Biochemist: The target is a bacterial addiction module antidote protein of the HigA family: MKKKLLNVHPGELLREEFLTPLGITAYRLAKGARLPHQRVNEILKERRGITAETDLHLCAYLGLEPGYWLRAQLAYDLREAINTIGPKVKASIKPLQAA

The starting design is a 93-residue minibinder: MNLARFDAEDVILLGQIRKQLRQRSEEAKRFYEEVHAELMRALEEDDEEGIRRAFSKIADFFREKGIPLSREQIAFIRKYAGDGVKEEDFPIL

Predicted complex (target, then binder):
Amino acid sequence: MKKKLLNVHPGELLREEFLTPLGITAYRLAKGARLPHQRVNEILKERRGITAETDLHLCAYLGLEPGYWLRAQLAYDLREAINTIGPKVKASIKPLQAA
Amino acid sequence: MNLARFDAEDVILLGQIRKQLRQRSEEAKRFYEEVHAELMRALEEDDEEGIRRAFSKIADFFREKGIPLSREQIAFIRKYAGDGVKEEDFPIL
């Protein structure tokens, strides 16, 4: 198995750190946050990212500051890119030499 | 909603620790499930000593098993477990 940095999808965080400990089903989350049930399921299955609109709905329902899930999504997207193309990008691009 | 105490960066770091342990062995997976339940109870009860104890157990497990951590993960654990958790205790990711 190829070694790479562990990455944590925001859906995993939502499921494992919020829904499971609180006993909240995907259905109850979708209804309470006023999100389409299929979108919530896809996020929890780690097949869909979290947009700004979805972040606002989740944060309102869960009592979190706006941007909470966007920051998780950013961290995921960056780590995923580093794990896939990061070494090649770094090796192939010379930094700007301004001074 | 006791996890609101953790900001997004903390919850990401906790998720990394969970994933690392769950992928390592059945022993590590069971350890994490137990300590996570303790942490959730402590957060719900606003039990500062319980939080510190949970993170101390996490530090002890990684130290005993020689499991590497990133500097960011060590700082996160130290924030809650206290100054007894040091970078030199662990192999660095």

Where do they meet?

Structural biologist: Every structure and outcome here is computed, not measured. The binder's first helix runs from target Tyr68, Arg71 and Ala72, past the acidic Glu17, Glu16 and Glu12, to Leu6. Its opening loop covers target Phe18 and Leu22, while its second helix reaches Glu17 and Pro21. This design is the current lead.

Biochemist: In the binder, is methionine 1 to serine, with tyrosine 32 to lysine, an upgrade?

Structural biologist: No, a predicted downgrade. Met1, in the opening loop, lies against target Leu22 and Leu62, whereas the small, polar serine reaches only Leu22. Position 32 gives up a faint contact with target Glu17. Reduced hydrophobic cover may be the cost.

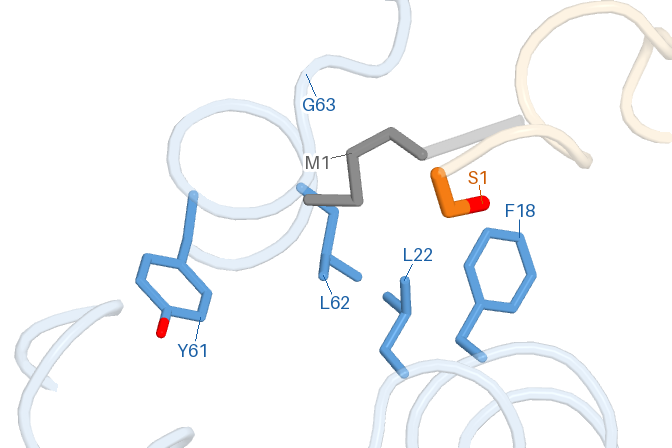
Methionine 1 to serine, with the old side chain gray, the new one orange, and target residues including Leu22 and Leu62 blue. Each close-up shows one of several predicted models, with close polar atoms joined by dashes; a bond that most other predictions lack is treated as absent in the text.

Biochemist: Would aspartate 7 to serine and alanine 8 to glutamate make a stronger or weaker binder?

Structural biologist: Neither; predicted binding is comparable. Ser7 still grazes target Tyr68, and Glu8 adds a salt bridge to target Arg71. Binder Arg18, however, loses its bridge to target Glu16, which may cancel the gain.

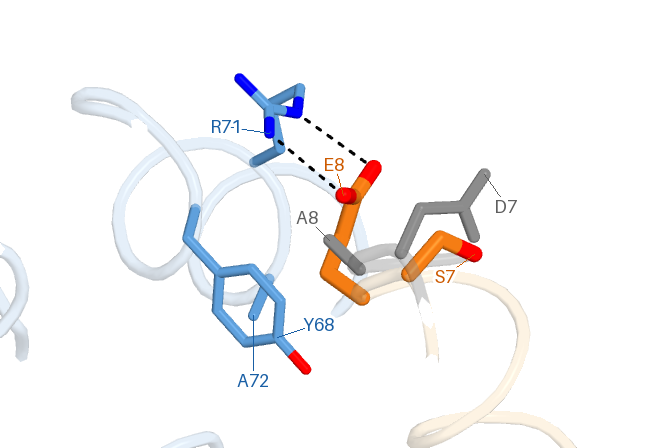
Aspartate 7 to serine and alanine 8 to glutamate, beside target Tyr68 and Arg71.

Biochemist: How does phenylalanine 6 to isoleucine, with alanine 8 to glycine, compare with the current lead?

Structural biologist: It probably falls far short, and the mutant cannot be reliably placed on the target. Phe6 had a backbone hydrogen bond to target Tyr68, which Ala8 also touched. Glycine may loosen the start of the helix, though either swap could be responsible.

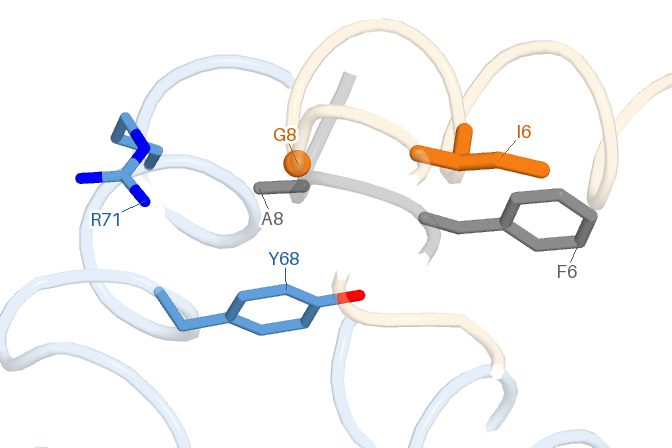
Phenylalanine 6 to isoleucine and alanine 8 to glycine, near target Tyr68 and Arg71.

Biochemist: Do aspartate 7 to glutamate and lysine 19 to isoleucine make a better or worse binder?

Structural biologist: Neither; it is predicted to stay comparable. Glu7 remains peripheral. Ile19 trades lysine's salt bridge with target Glu12 for nonpolar contact with target Leu6 and Val8, suggesting that packing can stand in for charge here.

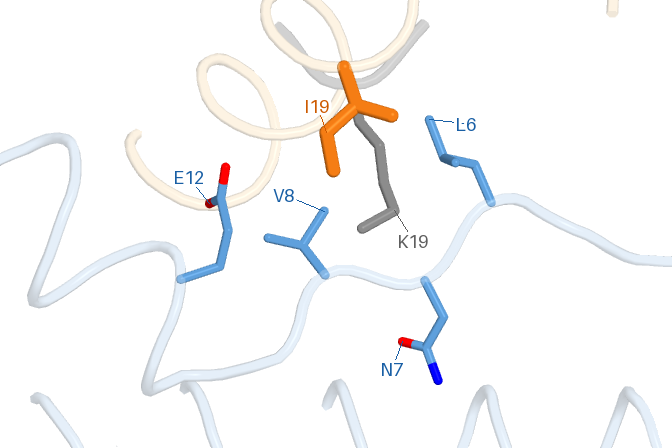
Lysine 19 to isoleucine, with target Leu6, Val8 and Glu12.

Biochemist: With alanine 8 to isoleucine, valine 11 to isoleucine and lysine 19 to histidine, would it hold on more firmly?

Structural biologist: No, about as firmly, by prediction. Ile8 gains target Ala72, Ile11 exchanges target Tyr68 for Leu13, and His19 hydrogen-bonds to target Glu12 in place of the salt bridge. Binder Ile12 loses Ala72, so packing seems mostly redistributed.

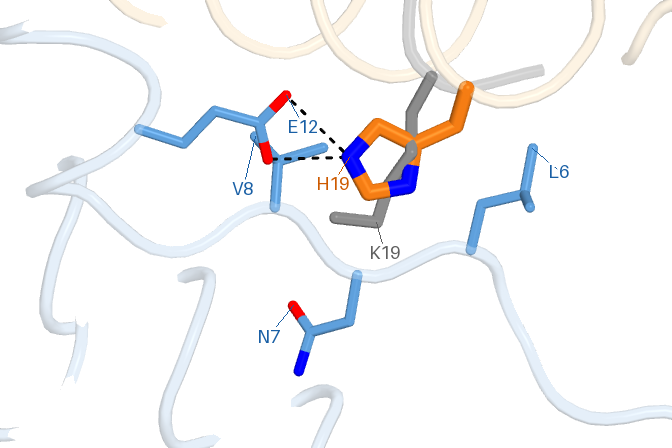
Lysine 19 to histidine, with target Leu6, Asn7 and Glu12.

Biochemist: Is it an upgrade to combine methionine 1 to arginine, alanine 8 to valine, leucine 14 to serine and arginine 18 to glycine?

Structural biologist: No, a large predicted downgrade. Arg1 leaves target Leu22, and Gly18 forfeits both packing and a salt bridge with target Glu16. Val8 reaches target Ala72 and Ser14 hydrogen-bonds to target Glu17, apparently without compensating. Serine and glycine may also destabilize the helix.

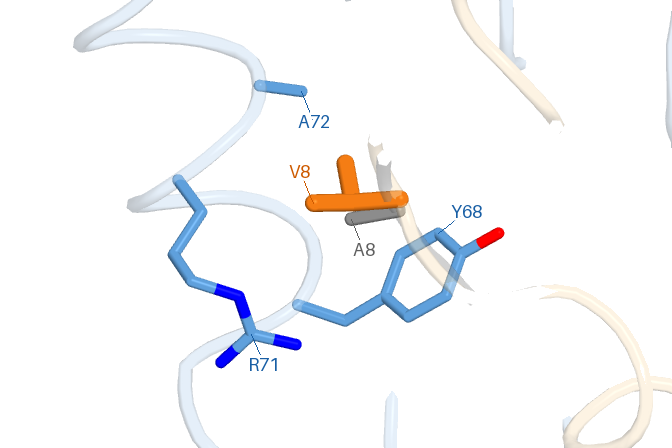
Alanine 8 to valine, beside target Tyr68, Arg71 and Ala72.

Biochemist: Stronger or weaker with methionine 1 to tryptophan, isoleucine 12 to valine, lysine 19 to tyrosine and histidine 36 to aspartate?

Structural biologist: Much weaker in prediction, with no dependable bound arrangement. His36, on the second helix, had hydrogen-bonded to target Glu17, which aspartate could repel. Tyrosine also lacks the charge that paired Lys19 with target Glu12, but no single swap can be blamed.

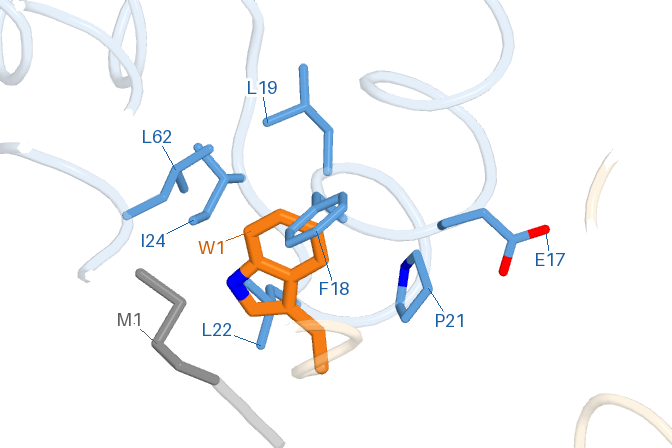
Methionine 1 to tryptophan, overlaid on the earlier pose near target Phe18, Pro21 and Leu22.

Biochemist: Evaluate methionine 1 to tryptophan, aspartate 7 to tryptophan, arginine 18 to valine and glutamine 20 to isoleucine.

Structural biologist: This mutant probably underperforms the current lead by a wide margin. Its placement is too uncertain to read contacts from. Valine cannot reproduce Arg18's salt bridge to target Glu16, which is one plausible contributor.

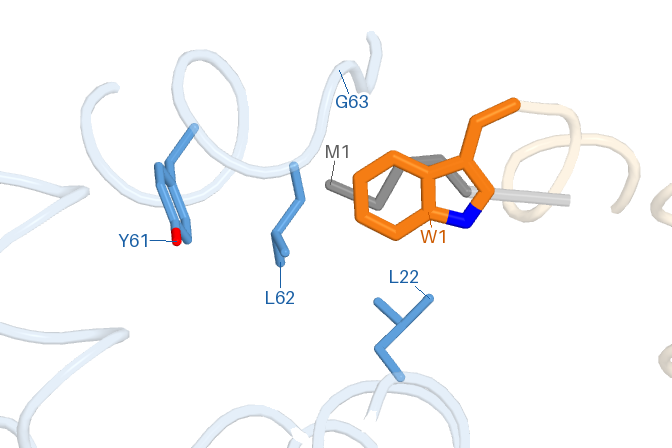
Methionine 1 to tryptophan, with target Leu22, Tyr61 and Leu62.

Biochemist: Better or worse with aspartate 7 to asparagine, glutamate 9 to aspartate, valine 11 to methionine and glutamine 16 to valine?

Structural biologist: A better binder, as modelled. Asp9 forms a salt bridge to target Arg71, where Glu9 had no lasting contact. Met11 shifts from target Tyr68 to Phe18 while keeping Glu17, Val16 moves from target Val8 to Leu6, and Asn7 stays peripheral. The new charge pair and nonpolar packing may both help. All four swaps enter the current lead.

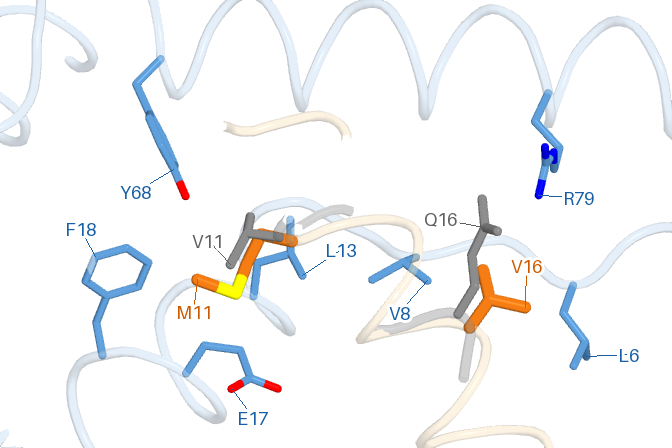
Valine 11 to methionine and glutamine 16 to valine, with target Leu6, Glu17 and Phe18.

Biochemist: Would methionine 1 to phenylalanine, isoleucine 12 to valine and leucine 14 to lysine tighten its hold?

Structural biologist: No, the expected hold is about the same. Phe1 keeps target Leu22 but loses Pro21, Val12 touches target Ala75 as well as Ala72, and Lys14 pairs with target Glu17. Binder Arg18 switches its bridge from Glu17 to Glu16, so the charges may simply be changing partners.

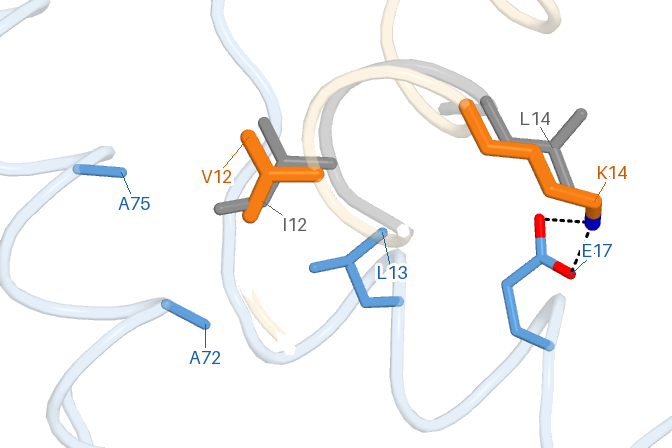
Isoleucine 12 to valine and leucine 14 to lysine, with target Glu17, Ala72 and Ala75.

Biochemist: Is leucine 14 to phenylalanine, with methionine 40 to leucine, an upgrade?

Structural biologist: Yes, a predicted upgrade. Leu14 only brushed target Glu17, whereas the broader ring rests against it, perhaps covering the glutamate's methylene groups. Leu40 preserves the second helix's contact with target Pro21, and binder Lys19 gains target Leu6. Both swaps are carried forward, their separate shares unknown.

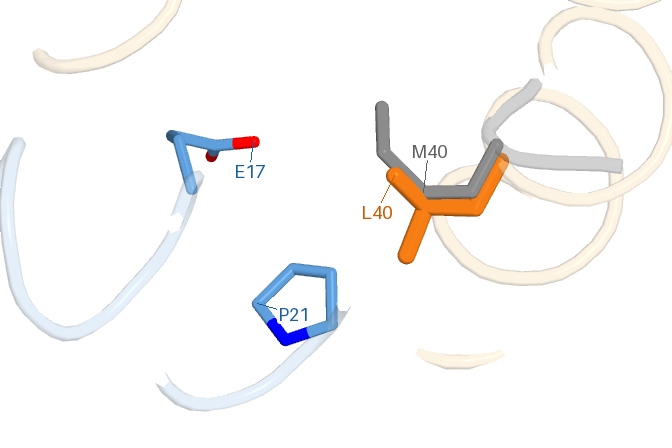
Methionine 40 to leucine, near target Glu17 and Pro21.

Biochemist: Would aspartate 9 to glutamate and glycine 15 to leucine make it stronger or weaker?

Structural biologist: Much weaker, by prediction. Glu9 keeps the bridge to target Arg71, which casts suspicion on position 15. Leucine there contacts target Val8, Leu13 and Glu17, but binder Ala8, Phe14 and Arg18 each lose packing. Its bulk may wedge the helix away where glycine allows a close approach.

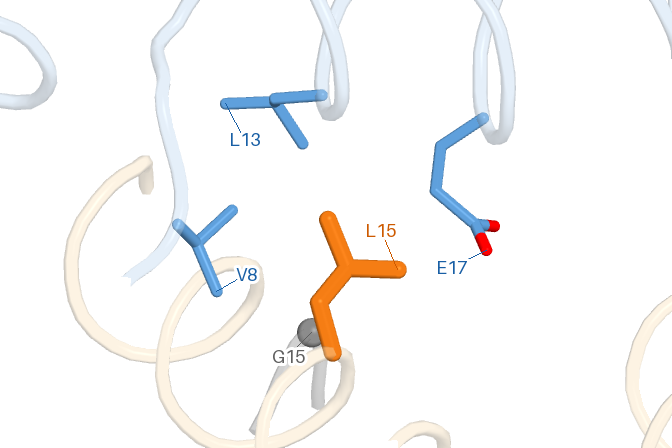
Glycine 15 to leucine, facing target Val8, Leu13 and Glu17.

Biochemist: How do methionine 1 to alanine and glutamine 20 to phenylalanine fare against the current lead?

Structural biologist: The mutant probably underperforms it. Alanine loses methionine's contacts with target Pro21 and Leu22. Phe20 settles against target Leu6, which glutamine hardly reached, but that seemingly fails to repay the lost hydrophobic cover.

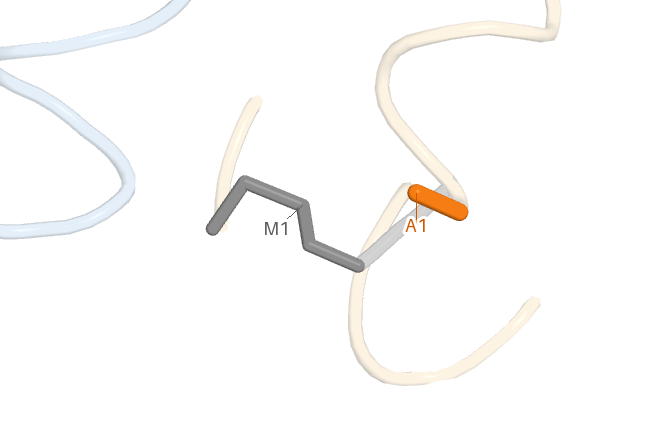
Methionine 1 to alanine, with the old binder laid onto the new pose and no target residue close enough to draw.

Biochemist: Better or worse with alanine 8 to tryptophan, aspartate 9 to tyrosine, phenylalanine 14 to alanine and histidine 36 to asparagine?

Structural biologist: A far worse binder, as computed. Trp8 finds no new partners, and Tyr9 abandons the bridge to target Arg71. Target Glu17 loses the ring at binder position 14 and hydrogen bonds from binder His36 and Tyr32. Stripping partners from both charged residues plausibly explains the drop.

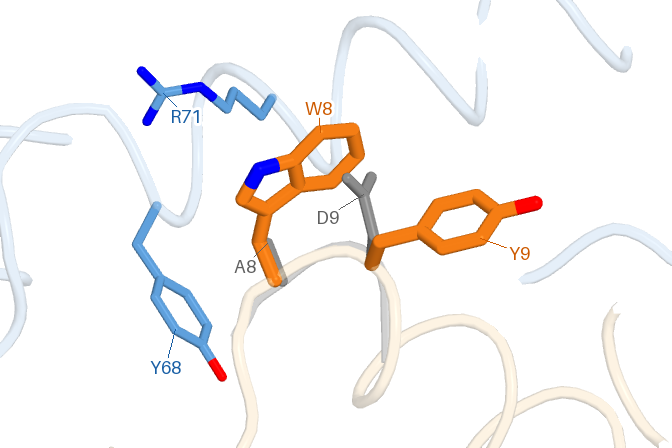
Alanine 8 to tryptophan and aspartate 9 to tyrosine, beside target Tyr68 and Arg71.

Biochemist: Would it hold more firmly with alanine 8 to proline, valine 16 to glutamine and lysine 19 to arginine?

Structural biologist: No, far less firmly, the prediction says. Yet Gln16 and Arg19 gain hydrogen bonds to the target's backbone, and Arg19 bridges target Glu46 as well as Glu12. Pro8 keeps alanine's partners. Binder Tyr32 loses its bond to target Glu17, but the contacts do not readily explain so large a fall.

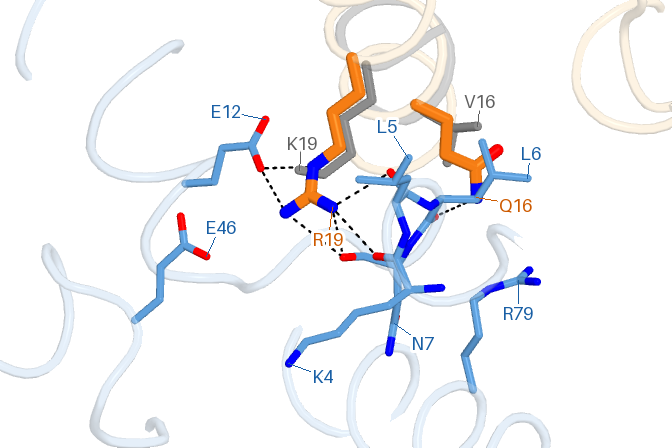
Valine 16 to glutamine and lysine 19 to arginine, with target Leu6, Glu12 and Glu46.

Biochemist: Is methionine 11 to leucine, with leucine 40 to phenylalanine, an upgrade?

Structural biologist: No, more of a predicted sidegrade. Leu11 adds target Leu13 and Tyr68 to its Glu17 contact, and Phe40 extends from target Pro21 to Leu22. Possibly offsetting this, binder Tyr32 loses its hydrogen bond to target Glu17, and binder Asp9 its packing against target Arg71. The current lead stands.

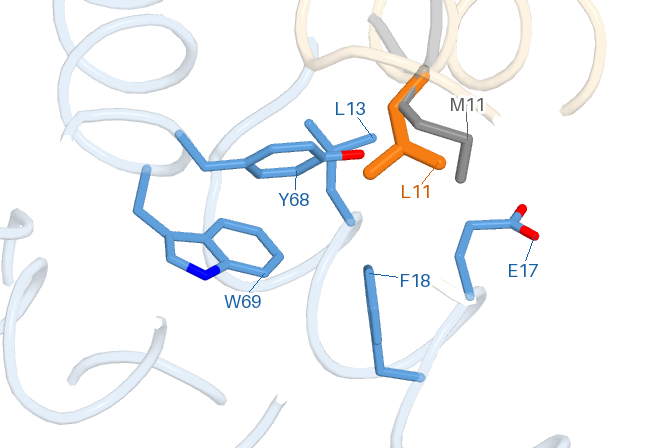
Methionine 11 to leucine, among target Leu13, Glu17 and Tyr68.

Biochemist: Stronger or weaker with leucine 3 to methionine, alanine 4 to glycine and methionine 11 to leucine?

Structural biologist: Stronger, as predicted, and all three are kept. Leu11 again spans target Leu13, Glu17 and Tyr68, and binder Phe6 regains its backbone bond to Tyr68. In the loop, Met3 moves from target Phe18 and Leu22 to Glu17, while Gly4 only skims the surface. Leu11 also appeared in the sidegrade, so its neighbours may matter, as may retaining binder Leu40.

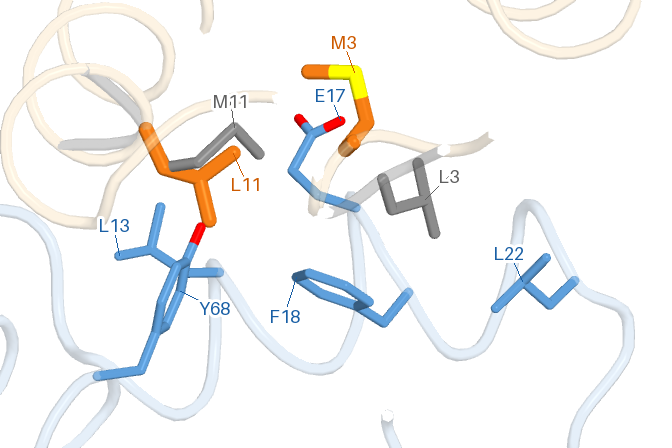
Leucine 3 to methionine and methionine 11 to leucine, with target Leu13, Glu17, Phe18 and Tyr68.

Biochemist: Evaluate phenylalanine 14 to asparagine, glutamine 20 to leucine and arginine 22 to asparagine.

Structural biologist: It probably trails the current lead badly, and no trustworthy complex emerges. The swaps remove Phe14's ring from target Glu17 and Arg22's charge from target Glu16. Asparagine is also a poor helix former, so shape may suffer along with contacts.

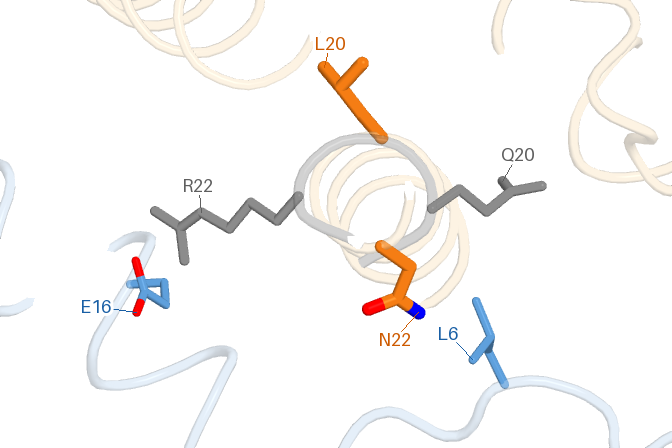
Glutamine 20 to leucine and arginine 22 to asparagine, overlaid on the earlier pose near target Leu6 and Glu16.

Biochemist: Which design comes out best overall?

Structural biologist: The one carrying Met3, Gly4, Asn7, Asp9, Leu11, Phe14, Val16 and Leu40. It is predicted to be far better than the start, with a confidently modelled interface.

Its sequence is: MNMGRFNADDLILFGVIRKQLRQRSEEAKRFYEEVHAELLRALEEDDEEGIRRAFSKIADFFREKGIPLSREQIAFIRKYAGDGVKEEDFPIL

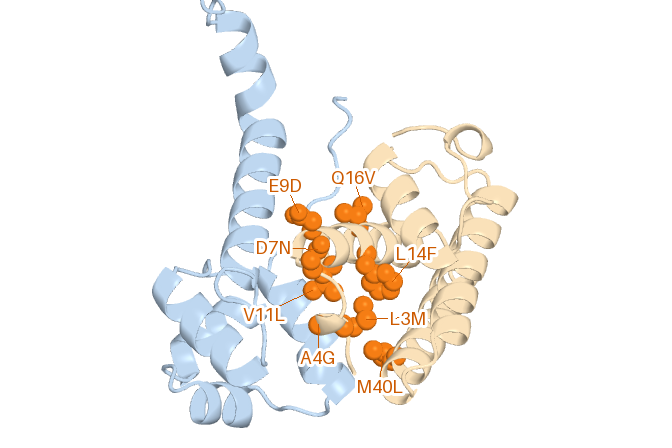
The final complex, with the target pale blue, the binder pale orange, and side chains that differ from the start as orange spheres.

Biochemist: So what does this target want from a binder?

Structural biologist: The swaps came in groups, so these are inferences. The predictions favor surrounding target Glu17, with packing from binder Met3, Leu11 and an aromatic ring at 14, plus hydrogen bonds from binder Tyr32 and His36. They also favor matched charges along the first helix: aspartate at 9 for target Arg71, and basic residues at 18, 19 and 22 for the target's glutamates, although 19 tolerates isoleucine or histidine.

Nonpolar side chains suit binder positions 12, 16 and 40, facing target Ala72, Leu6 and Pro21 respectively. Alanine suffices at binder position 8, against target Tyr68, and 15 seems best left as glycine.

On the binder, the predictions disfavor mutants with bulk at 15, small residues at 1 or 14, glycine or proline at 8, or replacements for Arg18 or His36. Extra contacts tend not to pay when the target's Glu17 loses its partners in exchange.